Antibody Variants Against ZapA

The target is cell division protein ZapA from Lactobacillales: MSEGKRRYKATIDGETYTIIGQKPQEHMRVVAETVDDQLNQLKEMTKGLDKEKRAILLAINAVSDQLAMRKELNEIKEKYKQLEENQEN

The starting antibody Fv, numbered sequentially along each chain: VH: QVQLVQSGAEVRKPGASTKVSCKASGYRITNYAIHWVRQAPGQGLEWMGIINPYSGDTTYAQKLQGRVTMTRDTSTSTVYMELSSLRSEDTAVYYCAREFLNPALDILALLYWGQGTLVTVSS VL: QSVLTQPSSVSGTPGQRVTISCSGSSSIMEKYAVNWYQQLPGTAPKLLIYGNDMEPSGVPDRFSGSKSGTSASLAISGLQSEDEADYYCAASDYRSGVTVFGGGTKLTVL

A model of the two together, with the target as the first chain:
Amino acid sequence: MSEGKRRYKATIDGETYTIIGQKPQEHMRVVAETVDDQLNQLKEMTKGLDKEKRAILLAINAVSDQLAMRKELNEIKEKYKQLEENQEN
Amino acid sequence: QVQLVQSGAEVRKPGASTKVSCKASGYRITNYAIHWVRQAPGQGLEWMGIINPYSGDTTYAQKLQGRVTMTRDTSTSTVYMELSSLRSEDTAVYYCAREFLNPALDILALLYWGQGTLVTVSS
Amino acid sequence: QSVLTQPSSVSGTPGQRVTISCSGSSSIMEKYAVNWYQQLPGTAPKLLIYGNDMEPSGVPDRFSGSKSGTSASLAISGLQSEDEADYYCAASDYRSGVTVFGGGTKLTVL
Repeated sequence: MSEGKRRYKATIDGETYTIIGQKPQEHMRVVAETVDDQLNQLKEMTKGLDKEKRAILLAINAVSDQLAMRKELNEIKEKYKQLEENQEN
Repeated sequence: QVQLVQSGAEVRKPGASTKVSCKASGYRITNYAIHWVRQAPGQGLEWMGIINPYSGDTTYAQKLQGRVTMTRDTSTSTVYMELSSLRSEDTAVYYCAREFLNPALDILALLYWGQGTLVTVSS
Repeated sequence: QSVLTQPSSVSGTPGQRVTISCSGSSSIMEKYAVNWYQQLPGTAPKLLIYGNDMEPSGVPDRFSGSKSGTSASLAISGLQSEDEADYYCAASDYRSGVTVFGGGTKLTVL
């Protein structure tokens, strides 16, 4: 149980966080750097939003992307399944 | 800070090729696509195409299909645009630009621009 | 032959409000958000307005964007001499990245 948990220290928008999870260190580094990059980009693209509201906007965008990618993945899986069935026939 | 630094000005003869580089810094280059936009002297902006540096996938403007090739080298954080079979009307300033995305609103905009590379095609 | 149509030039005097139009087919204008770019002489374009009416940080409030039907508009209130530039509308397909620009509008401040 405890062996499956890893700690990763990340700096995001100037603040340090300890992230606990089961993913590899390199994966968590890329996630943290990507979040930091997206927050800095939102600073440049939004007026009058404080740090908390920009973080919520980033979360909305990330979830929107996640749902769209899940839908696309399911469509690809169905297409692949049909191609396999055609080849077996 | 996101920066896009392009290679220097070039002079080419008709029928030759040119290859312009765009070195990205301040972000993980594989996270965002790079667009190429050109501008002939005294003329407007013309979109040339896009490269996804993660996959290498490209989409080119229909007008330029067959003459343009975009590539990347992720180890140097650099993308390239090569235009072949040059004509005098290809004389232009060539820009690379990195996208900004807002997925929830389906917005794509060109936020960060390189300084531009003048390519002159003359006999 | 631009897919998006802009006037070739617009002029005004300091303090005036000017507008620059951008029109296109319904298949483009109803489907895609419109962005606006400012290009000062001898410089790269700069994103001025995105998503029809949103402003990046650092863009003065006197710039505003709108879209209605098949037409988009950039409005500049309180016109200043430094606003003299070329202005481009653009539409981008979020999924493919394909982008079209208007022909551009030269704004002259008299």

All structures here are predicted, and every outcome comes from scoring their interfaces, not from measurement.

1. What happens with heavy-chain L110F and light-chain R95S, where neither original residue keeps contact with the target? Predicted affinity is about the same. The new side chains also stay clear of ZapA, which probably explains why. The starting design remains the parent, the design on which the next variant is built.

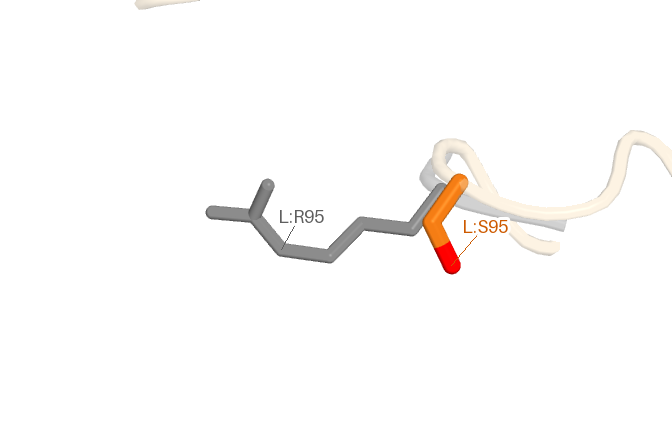
Light-chain R95S, with the old side chain gray and the new one orange; target residues, blue in close-ups, are too distant to appear. Dashes in these pictures mark polar contacts in a single prediction; the discussion ignores those that don't recur across predictions.

2. Heavy-chain Asn102, in CDR-H3, only grazes target Asn61. What if N102F is paired with heavy-chain L110F, which lies off the interface? Computed binding goes up, and both substitutions enter the parent. Phe102 rests against target Leu57 and Asn61, while Phe110 makes no lasting contact. Covering a leucine with an aromatic ring plausibly helps, although N102F is not tested alone.

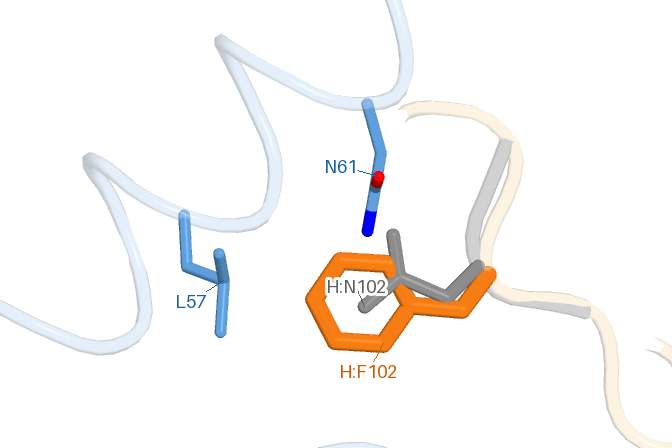
Heavy-chain N102F beside target Leu57 and Asn61.

3. How do heavy-chain R98N and F102Y fare with light-chain Y50W and R95Y? Arg98 hydrogen-bonds to target Gln41, Phe102 covers target Leu57 and Asn61, Tyr50 holds target Met45, and Arg95 brushes target Glu72. The set is predicted to be tolerated, and the parent stays. Asn98, Tyr102 and Trp50 reproduce their predecessors' contacts, including the hydrogen bond to the Met45 backbone, which may be why little changes.

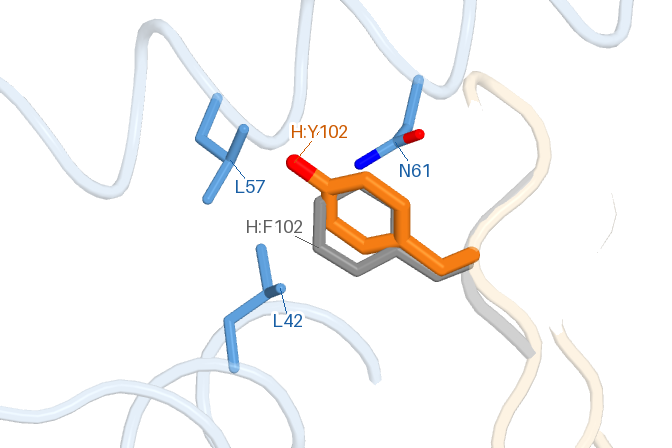
Heavy-chain F102Y with target Leu42, Leu57 and Asn61.

4. What follows from heavy-chain D106G and light-chain E30G, which remove acidic side chains that have no stable target partner? The modelled interface deteriorates. The glycines make no contact either, but heavy-chain Pro103 leaves target Asn61, and light-chain Tyr94 loses its hydrogen bond to target Asp65. Glycine may loosen the loops that position those residues.

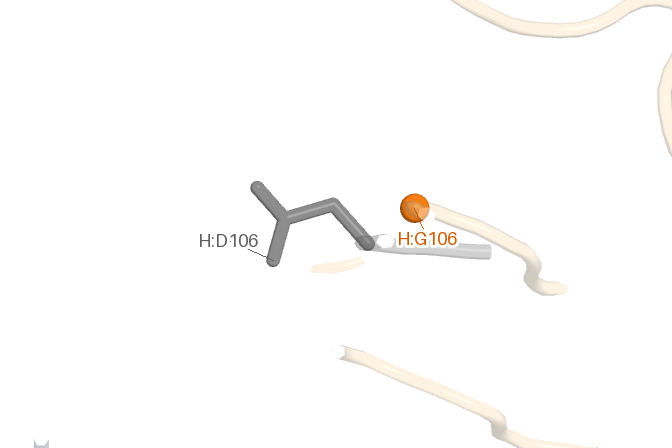
Heavy-chain D106G, with no target residue near enough to draw.

5. Heavy-chain Pro103 lies against target Asn61 and Asp65, while light-chain Ser57 hydrogen-bonds to the backbone of target Lys43, Glu44 and Thr46. What do P103N and S57Y do? Predicted affinity is lower. Asn103 adds hydrogen bonds to target Asn61, Ser64 and Asp65, but Tyr57 lacks the serine's side-chain bonds, and heavy-chain Ala104 releases Asn61. The new bonds apparently cannot make up for a small hydroxyl, a rigid proline, or both.

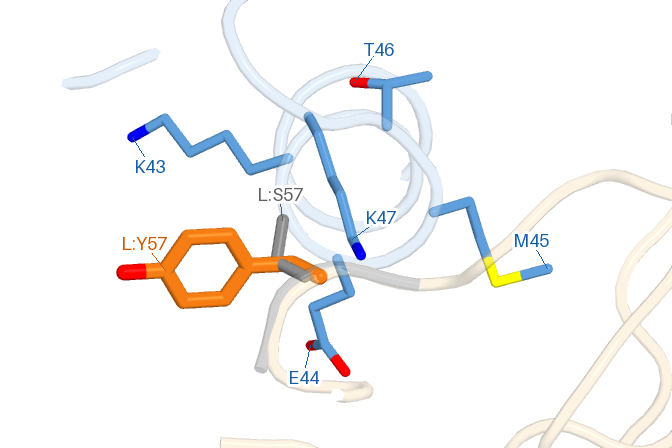
Light-chain S57Y along target Lys43 to Lys47.

6. Suppose those positions take heavy-chain P103N and light-chain S57G, alongside heavy-chain Y27G and R28N: what then? Tyr27 skims target Asp37, and Arg28 meets target Val30 and forms a salt bridge with target Glu33. The variant is far inferior by the score. The pose shifts, Gly27 and Asn28 lose touch with ZapA, and Gly57 retains only its backbone bond to target Glu44. Weakening separate anchors together probably accounts for the fall.

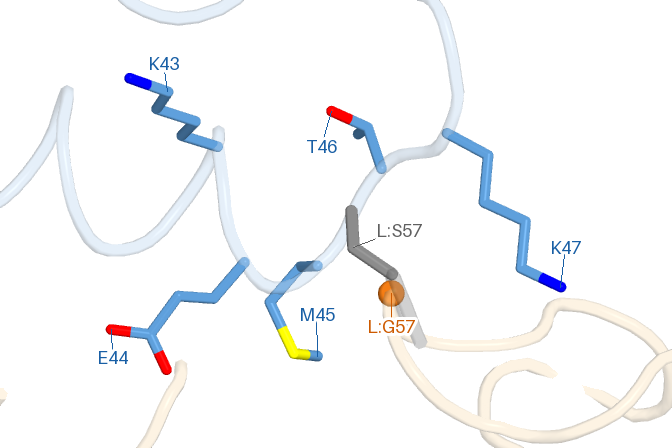
Light-chain S57G along target Lys43 to Lys47.

7. What of heavy-chain G26S, Y27S and P103I with light-chain Y50R? Gly26 and Tyr27 lightly touch target Asp37, Pro103 meets target Asn61 and Asp65, and Tyr50 lies on target Met45. Computed binding goes down sharply. The antibody cannot be placed reliably, so there are no new contacts from which to read a cause.

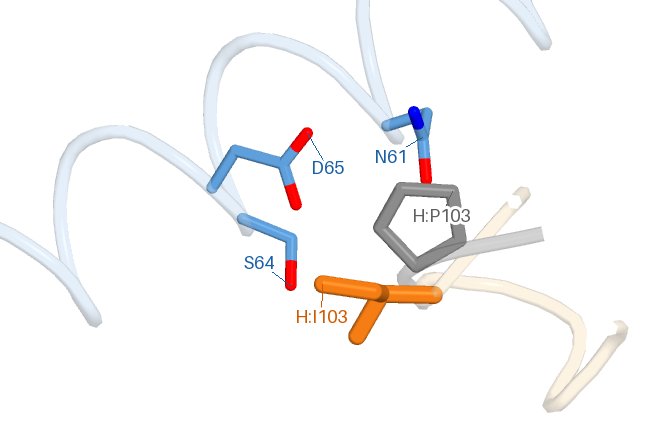
Heavy-chain P103I with target Asn61, Ser64 and Asp65.

8. Do heavy-chain R28H, D57G and L101K with light-chain Y94F change anything? Arg28 pairs with target Glu33 but sits near the like-charged target Arg29; Asp57 has no partner, Leu101 grazes target Gln41, and Tyr94 hydrogen-bonds to target Asp65. The variant is level by the score and is not kept. His28 stays on target Val30 and hydrogen-bonds to Arg29, while Phe94 only brushes Asp65. Relief of repulsion may offset the lost salt bridge and hydrogen bond.

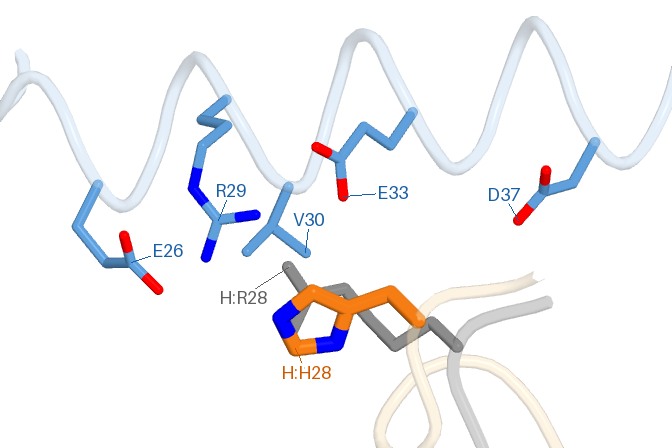
Heavy-chain R28H near target Arg29, Val30 and Glu33.

9. Where do heavy-chain Y54N and E99Q with light-chain Y32N and R95S lead? Neither tyrosine steadily touches ZapA, while Glu99 just reaches target Gln41 and Arg95 target Glu72. The modelled interface improves, and all four substitutions join the parent. None of the new residues gains a contact. Instead, target Asp37 acquires a hydrogen bond and packing from heavy-chain Tyr32 and a salt bridge from heavy-chain Arg98, although light-chain Tyr94 loses its bond to target Asp65. The benefit seems indirect and cannot be assigned to one substitution.

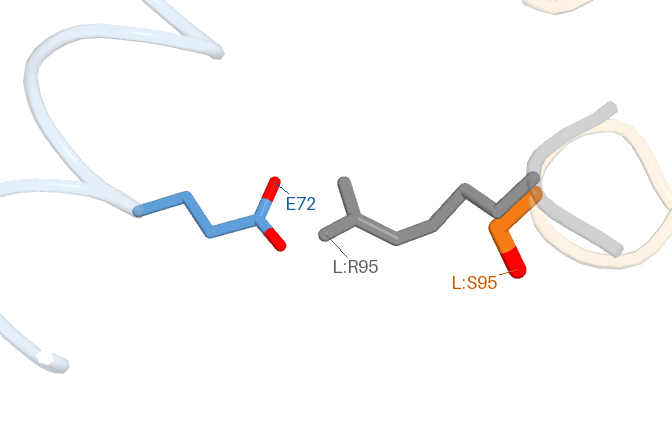
Light-chain R95S with target Glu72.

10. Heavy-chain Arg98 now engages target Asp37 and Gln41, heavy-chain Leu111 and Tyr112 meet target Met45 and Glu44 respectively, and light-chain Tyr94 skims target Asp65. How do R98D, L111K, Y112V and Y94R perform? Predicted affinity is much lower. Lys111 still reaches Met45, but the other new residues hold nothing, and heavy-chain Tyr32 leaves Asp37. An acid near Asp37 and a charge against methionine are both plausible costs.

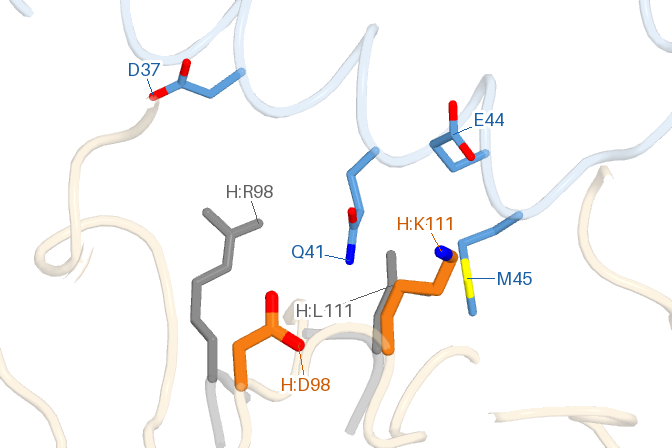
Heavy-chain L111K and R98D with target Asp37, Gln41, Glu44 and Met45.

11. What about heavy-chain G26S and F102K, where the glycine grazes target Asp37 and the ring covers target Leu57 and Asn61? The pair is predicted to be severely damaging. Ser26 sits much as glycine does, but Lys102 finds no stable partner, and heavy-chain Ala104 loses its backbone bond to Asn61. This fits a preference for a ring over Leu57, though G26S may contribute.

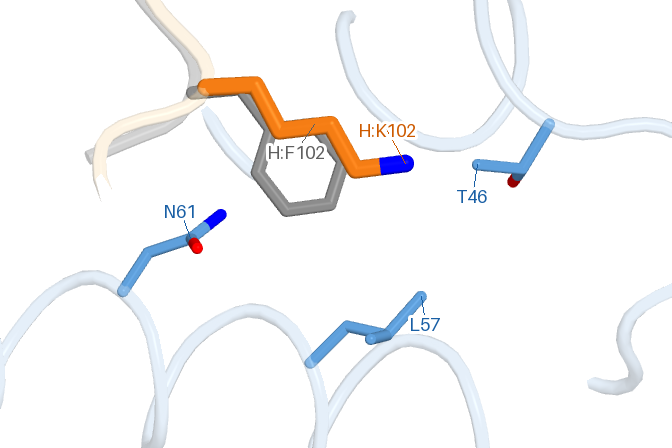
Heavy-chain F102K with target Thr46, Leu57 and Asn61.

12. Heavy-chain Tyr32 hydrogen-bonds to target Asp37, and light-chain Tyr50 to the backbone of target Met45. What happens when Y32F and Y50F remove their hydroxyls? Computed binding holds steady, and the parent is retained. Those bonds vanish, as does the salt bridge from heavy-chain Arg98, but Phe32 lies against target Asp37, Gln38 and Gln41, and Phe50 stays on Met45. The rings seem to matter more than the hydroxyls.

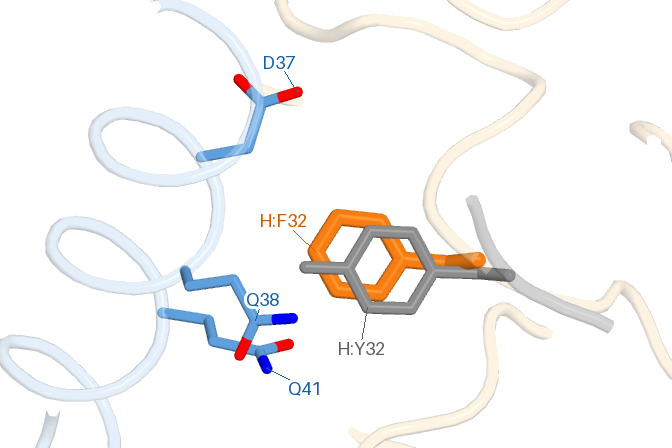
Heavy-chain Y32F beside target Asp37, Gln38 and Gln41.

13. How does the heavy chain take N31Y, Y32K, F100Y and P103Q? Asn31 hydrogen-bonds to target Thr34 and Tyr32 to target Asp37; Phe100 covers target Gln41 and Met45, and Pro103 target Asn61 and Asp65. The variant is inferior by the score. Tyr100 and Gln103 preserve the packing, but Tyr31 moves to target Val30 and Lys32 makes only glancing contact. The lost CDR-H1 interactions are one possible cause, the missing proline another.

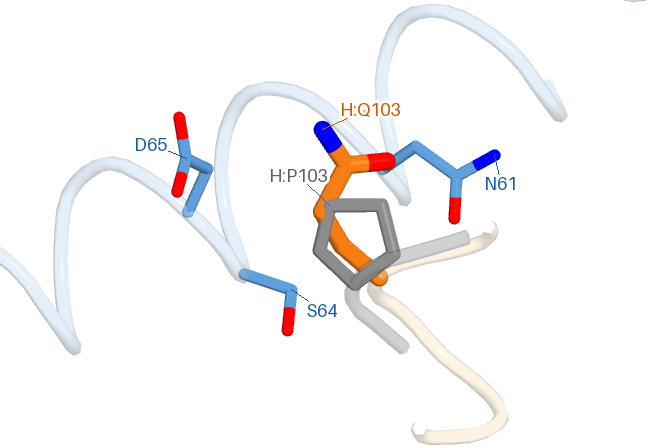
Heavy-chain P103Q with target Asn61, Ser64 and Asp65.

14. What comes of the aliphatic set of heavy-chain R98L and A104L with light-chain Y50I and Y94L? Arg98 holds target Asp37 and Gln41, the Ala104 backbone bonds to target Asn61, Tyr50 covers target Met45, and Tyr94 brushes target Asp65. The modelled interface deteriorates greatly. No dependable arrangement of the complex emerges, so contacts cannot say which substitution is responsible.

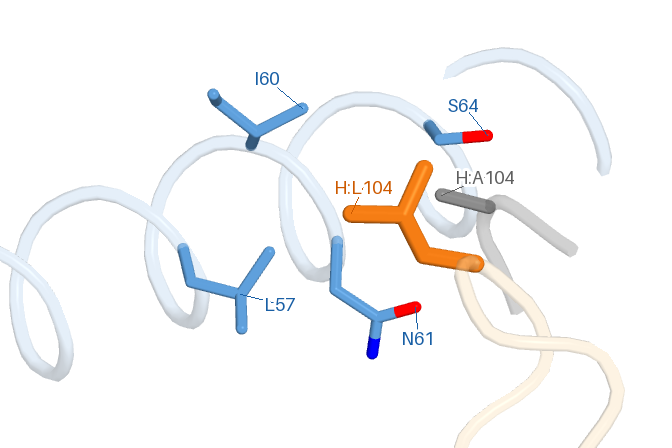
Heavy-chain A104L with target Leu57, Ile60, Asn61 and Ser64.

15. And heavy-chain Y27I, P103V and L111I with light-chain Y50K? Tyr27 skims target Asp37, Pro103 rests on target Asn61 and Asp65, and Leu111 and Tyr50 share target Met45. Predicted affinity is far lower. The placement is again too uncertain to interpret. Every variant with this problem puts a nonaromatic residue at light-chain position 50, which suggests that the ring matters without isolating it.

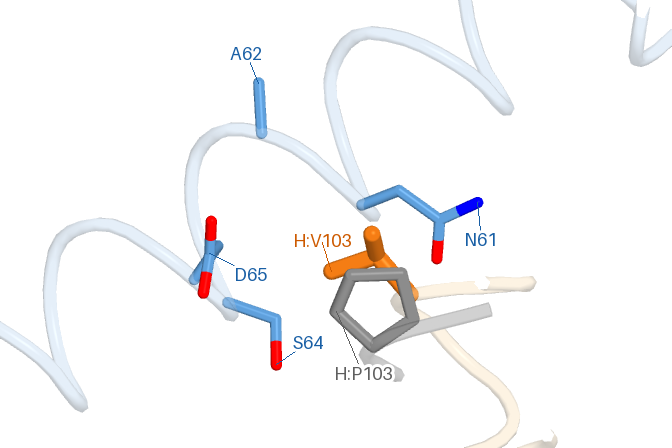
Heavy-chain P103V, laid onto the parent's pose, with target Asn61, Ala62, Ser64 and Asp65.

16. Heavy-chain Tyr27 hardly reaches target Asp37, and heavy-chain Ala104 uses its backbone to bond with target Asn61. What do Y27R and A104Y bring? Computed binding goes down steeply. Arg27 forms a salt bridge with target Asp36 and leans on target Glu33, while Tyr104 adds contact with target Ile60. However, heavy-chain Arg28 loses target Val30 and Glu33, and heavy-chain Arg98 its bond to target Gln41. The new contacts appear to displace more valuable ones.

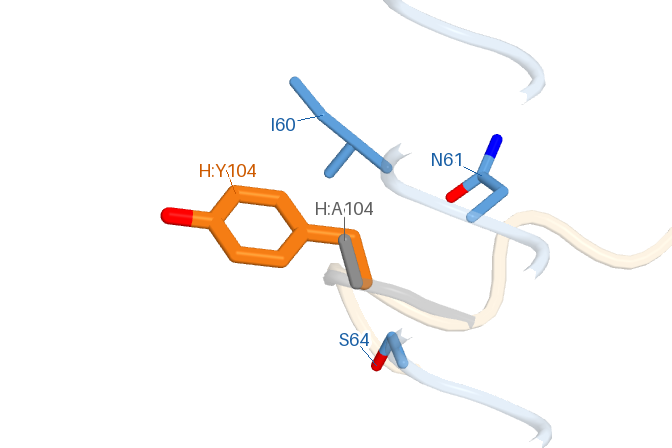
Heavy-chain A104Y with target Ile60, Asn61 and Ser64.

17. What is the effect of light-chain E55H and Y94N, given that Glu55 forms a salt bridge with target Lys47 and Tyr94 grazes target Asp65? They are predicted to be highly damaging. His55 only brushes target Met45 and Lys47, Asn94 has no partner, and heavy-chain Pro103 and light-chain Pro56 both lose their packing. Losing the charge pair may unsettle the wider interface, though Y94N could share the blame.

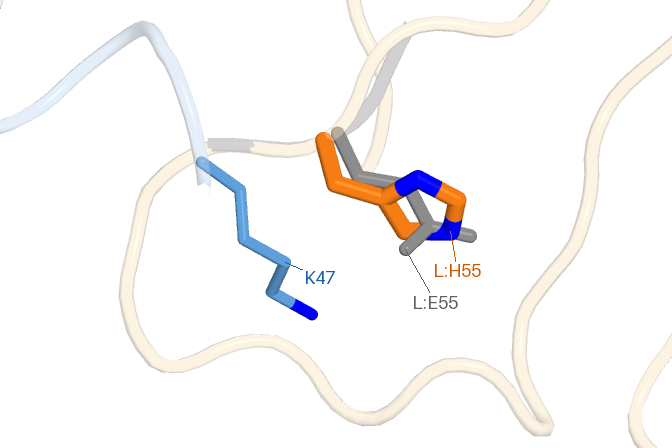
Light-chain E55H beside target Lys47.

18. How do heavy-chain R28M, F100M and A104S combine with light-chain E55D? Arg28 pairs with target Glu33, Phe100 covers target Gln41 and Met45, Ala104 bonds to target Asn61, and Glu55 pairs with target Lys47. The result is inferior by the score. Most contacts survive, and Ser104 adds a hydrogen bond to Asn61, but Met28 cannot form a salt bridge and light-chain Pro56 leaves Met45. Since His28 is tolerated without that bridge, a looser fit around Met45 may be part of the explanation.

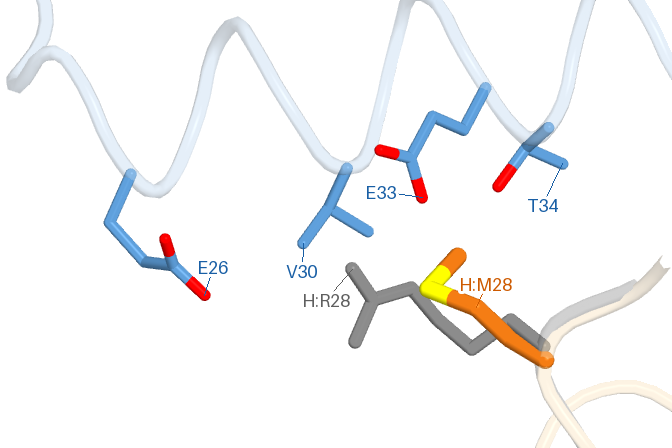
Heavy-chain R28M with target Glu26, Val30, Glu33 and Thr34.

The best design overall is variant 9, carrying heavy-chain Y54N, E99Q, N102F and L110F with light-chain Y32N and R95S. It is far superior to the start by the score, and its interface is predicted with moderate confidence.

Its sequence: VH: QVQLVQSGAEVRKPGASTKVSCKASGYRITNYAIHWVRQAPGQGLEWMGIINPNSGDTTYAQKLQGRVTMTRDTSTSTVYMELSSLRSEDTAVYYCARQFLFPALDILAFLYWGQGTLVTVSS VL: QSVLTQPSSVSGTPGQRVTISCSGSSSIMEKNAVNWYQQLPGTAPKLLIYGNDMEPSGVPDRFSGSKSGTSASLAISGLQSEDEADYYCAASDYSSGVTVFGGGTKLTVL

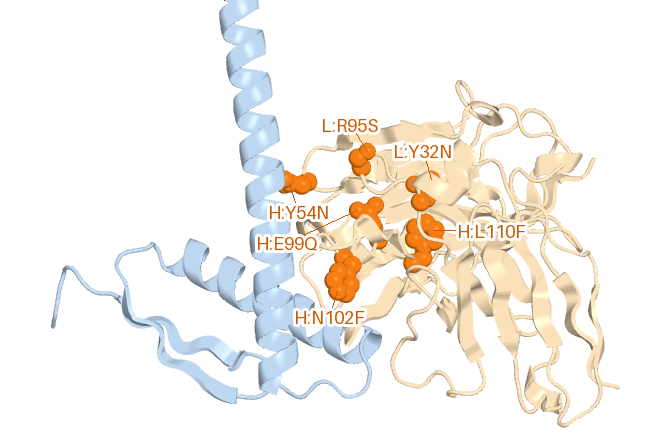
The final complex, with ZapA pale blue, the antibody pale orange and side chains that differ from the start as orange spheres.

What, then, does ZapA want from a binder? The substitutions come in groups, so each preference is an inference. The predictions favor a nonpolar enclosure for target Met45, built from heavy-chain Phe100 and Leu111, light-chain Leu47 and Pro56, and an aromatic residue at light-chain position 50, where Tyr, Phe and Trp all serve. Beside it, they favor acidic light-chain Glu55 and Asp61 facing target Lys47, and the small hydroxyl of light-chain Ser57 against the target backbone.

On the heavy chain, they favor Phe or Tyr at position 102 over target Leu57, followed by Pro103 and a small Ala104 at target Asn61. A ring at position 32 suits target Asp37, a hydrogen-bond donor such as Arg or Asn at 98 suits target Gln41, Asn31 suits target Thr34, and Arg or His at 28 suits target Val30.

The predictions argue against positive charges on the nonpolar patches, an acid near target Asp37, and glycines in place of heavy-chain Asp106 and light-chain Glu30 together. They also disfavor larger side chains that win new contacts at the expense of established ones.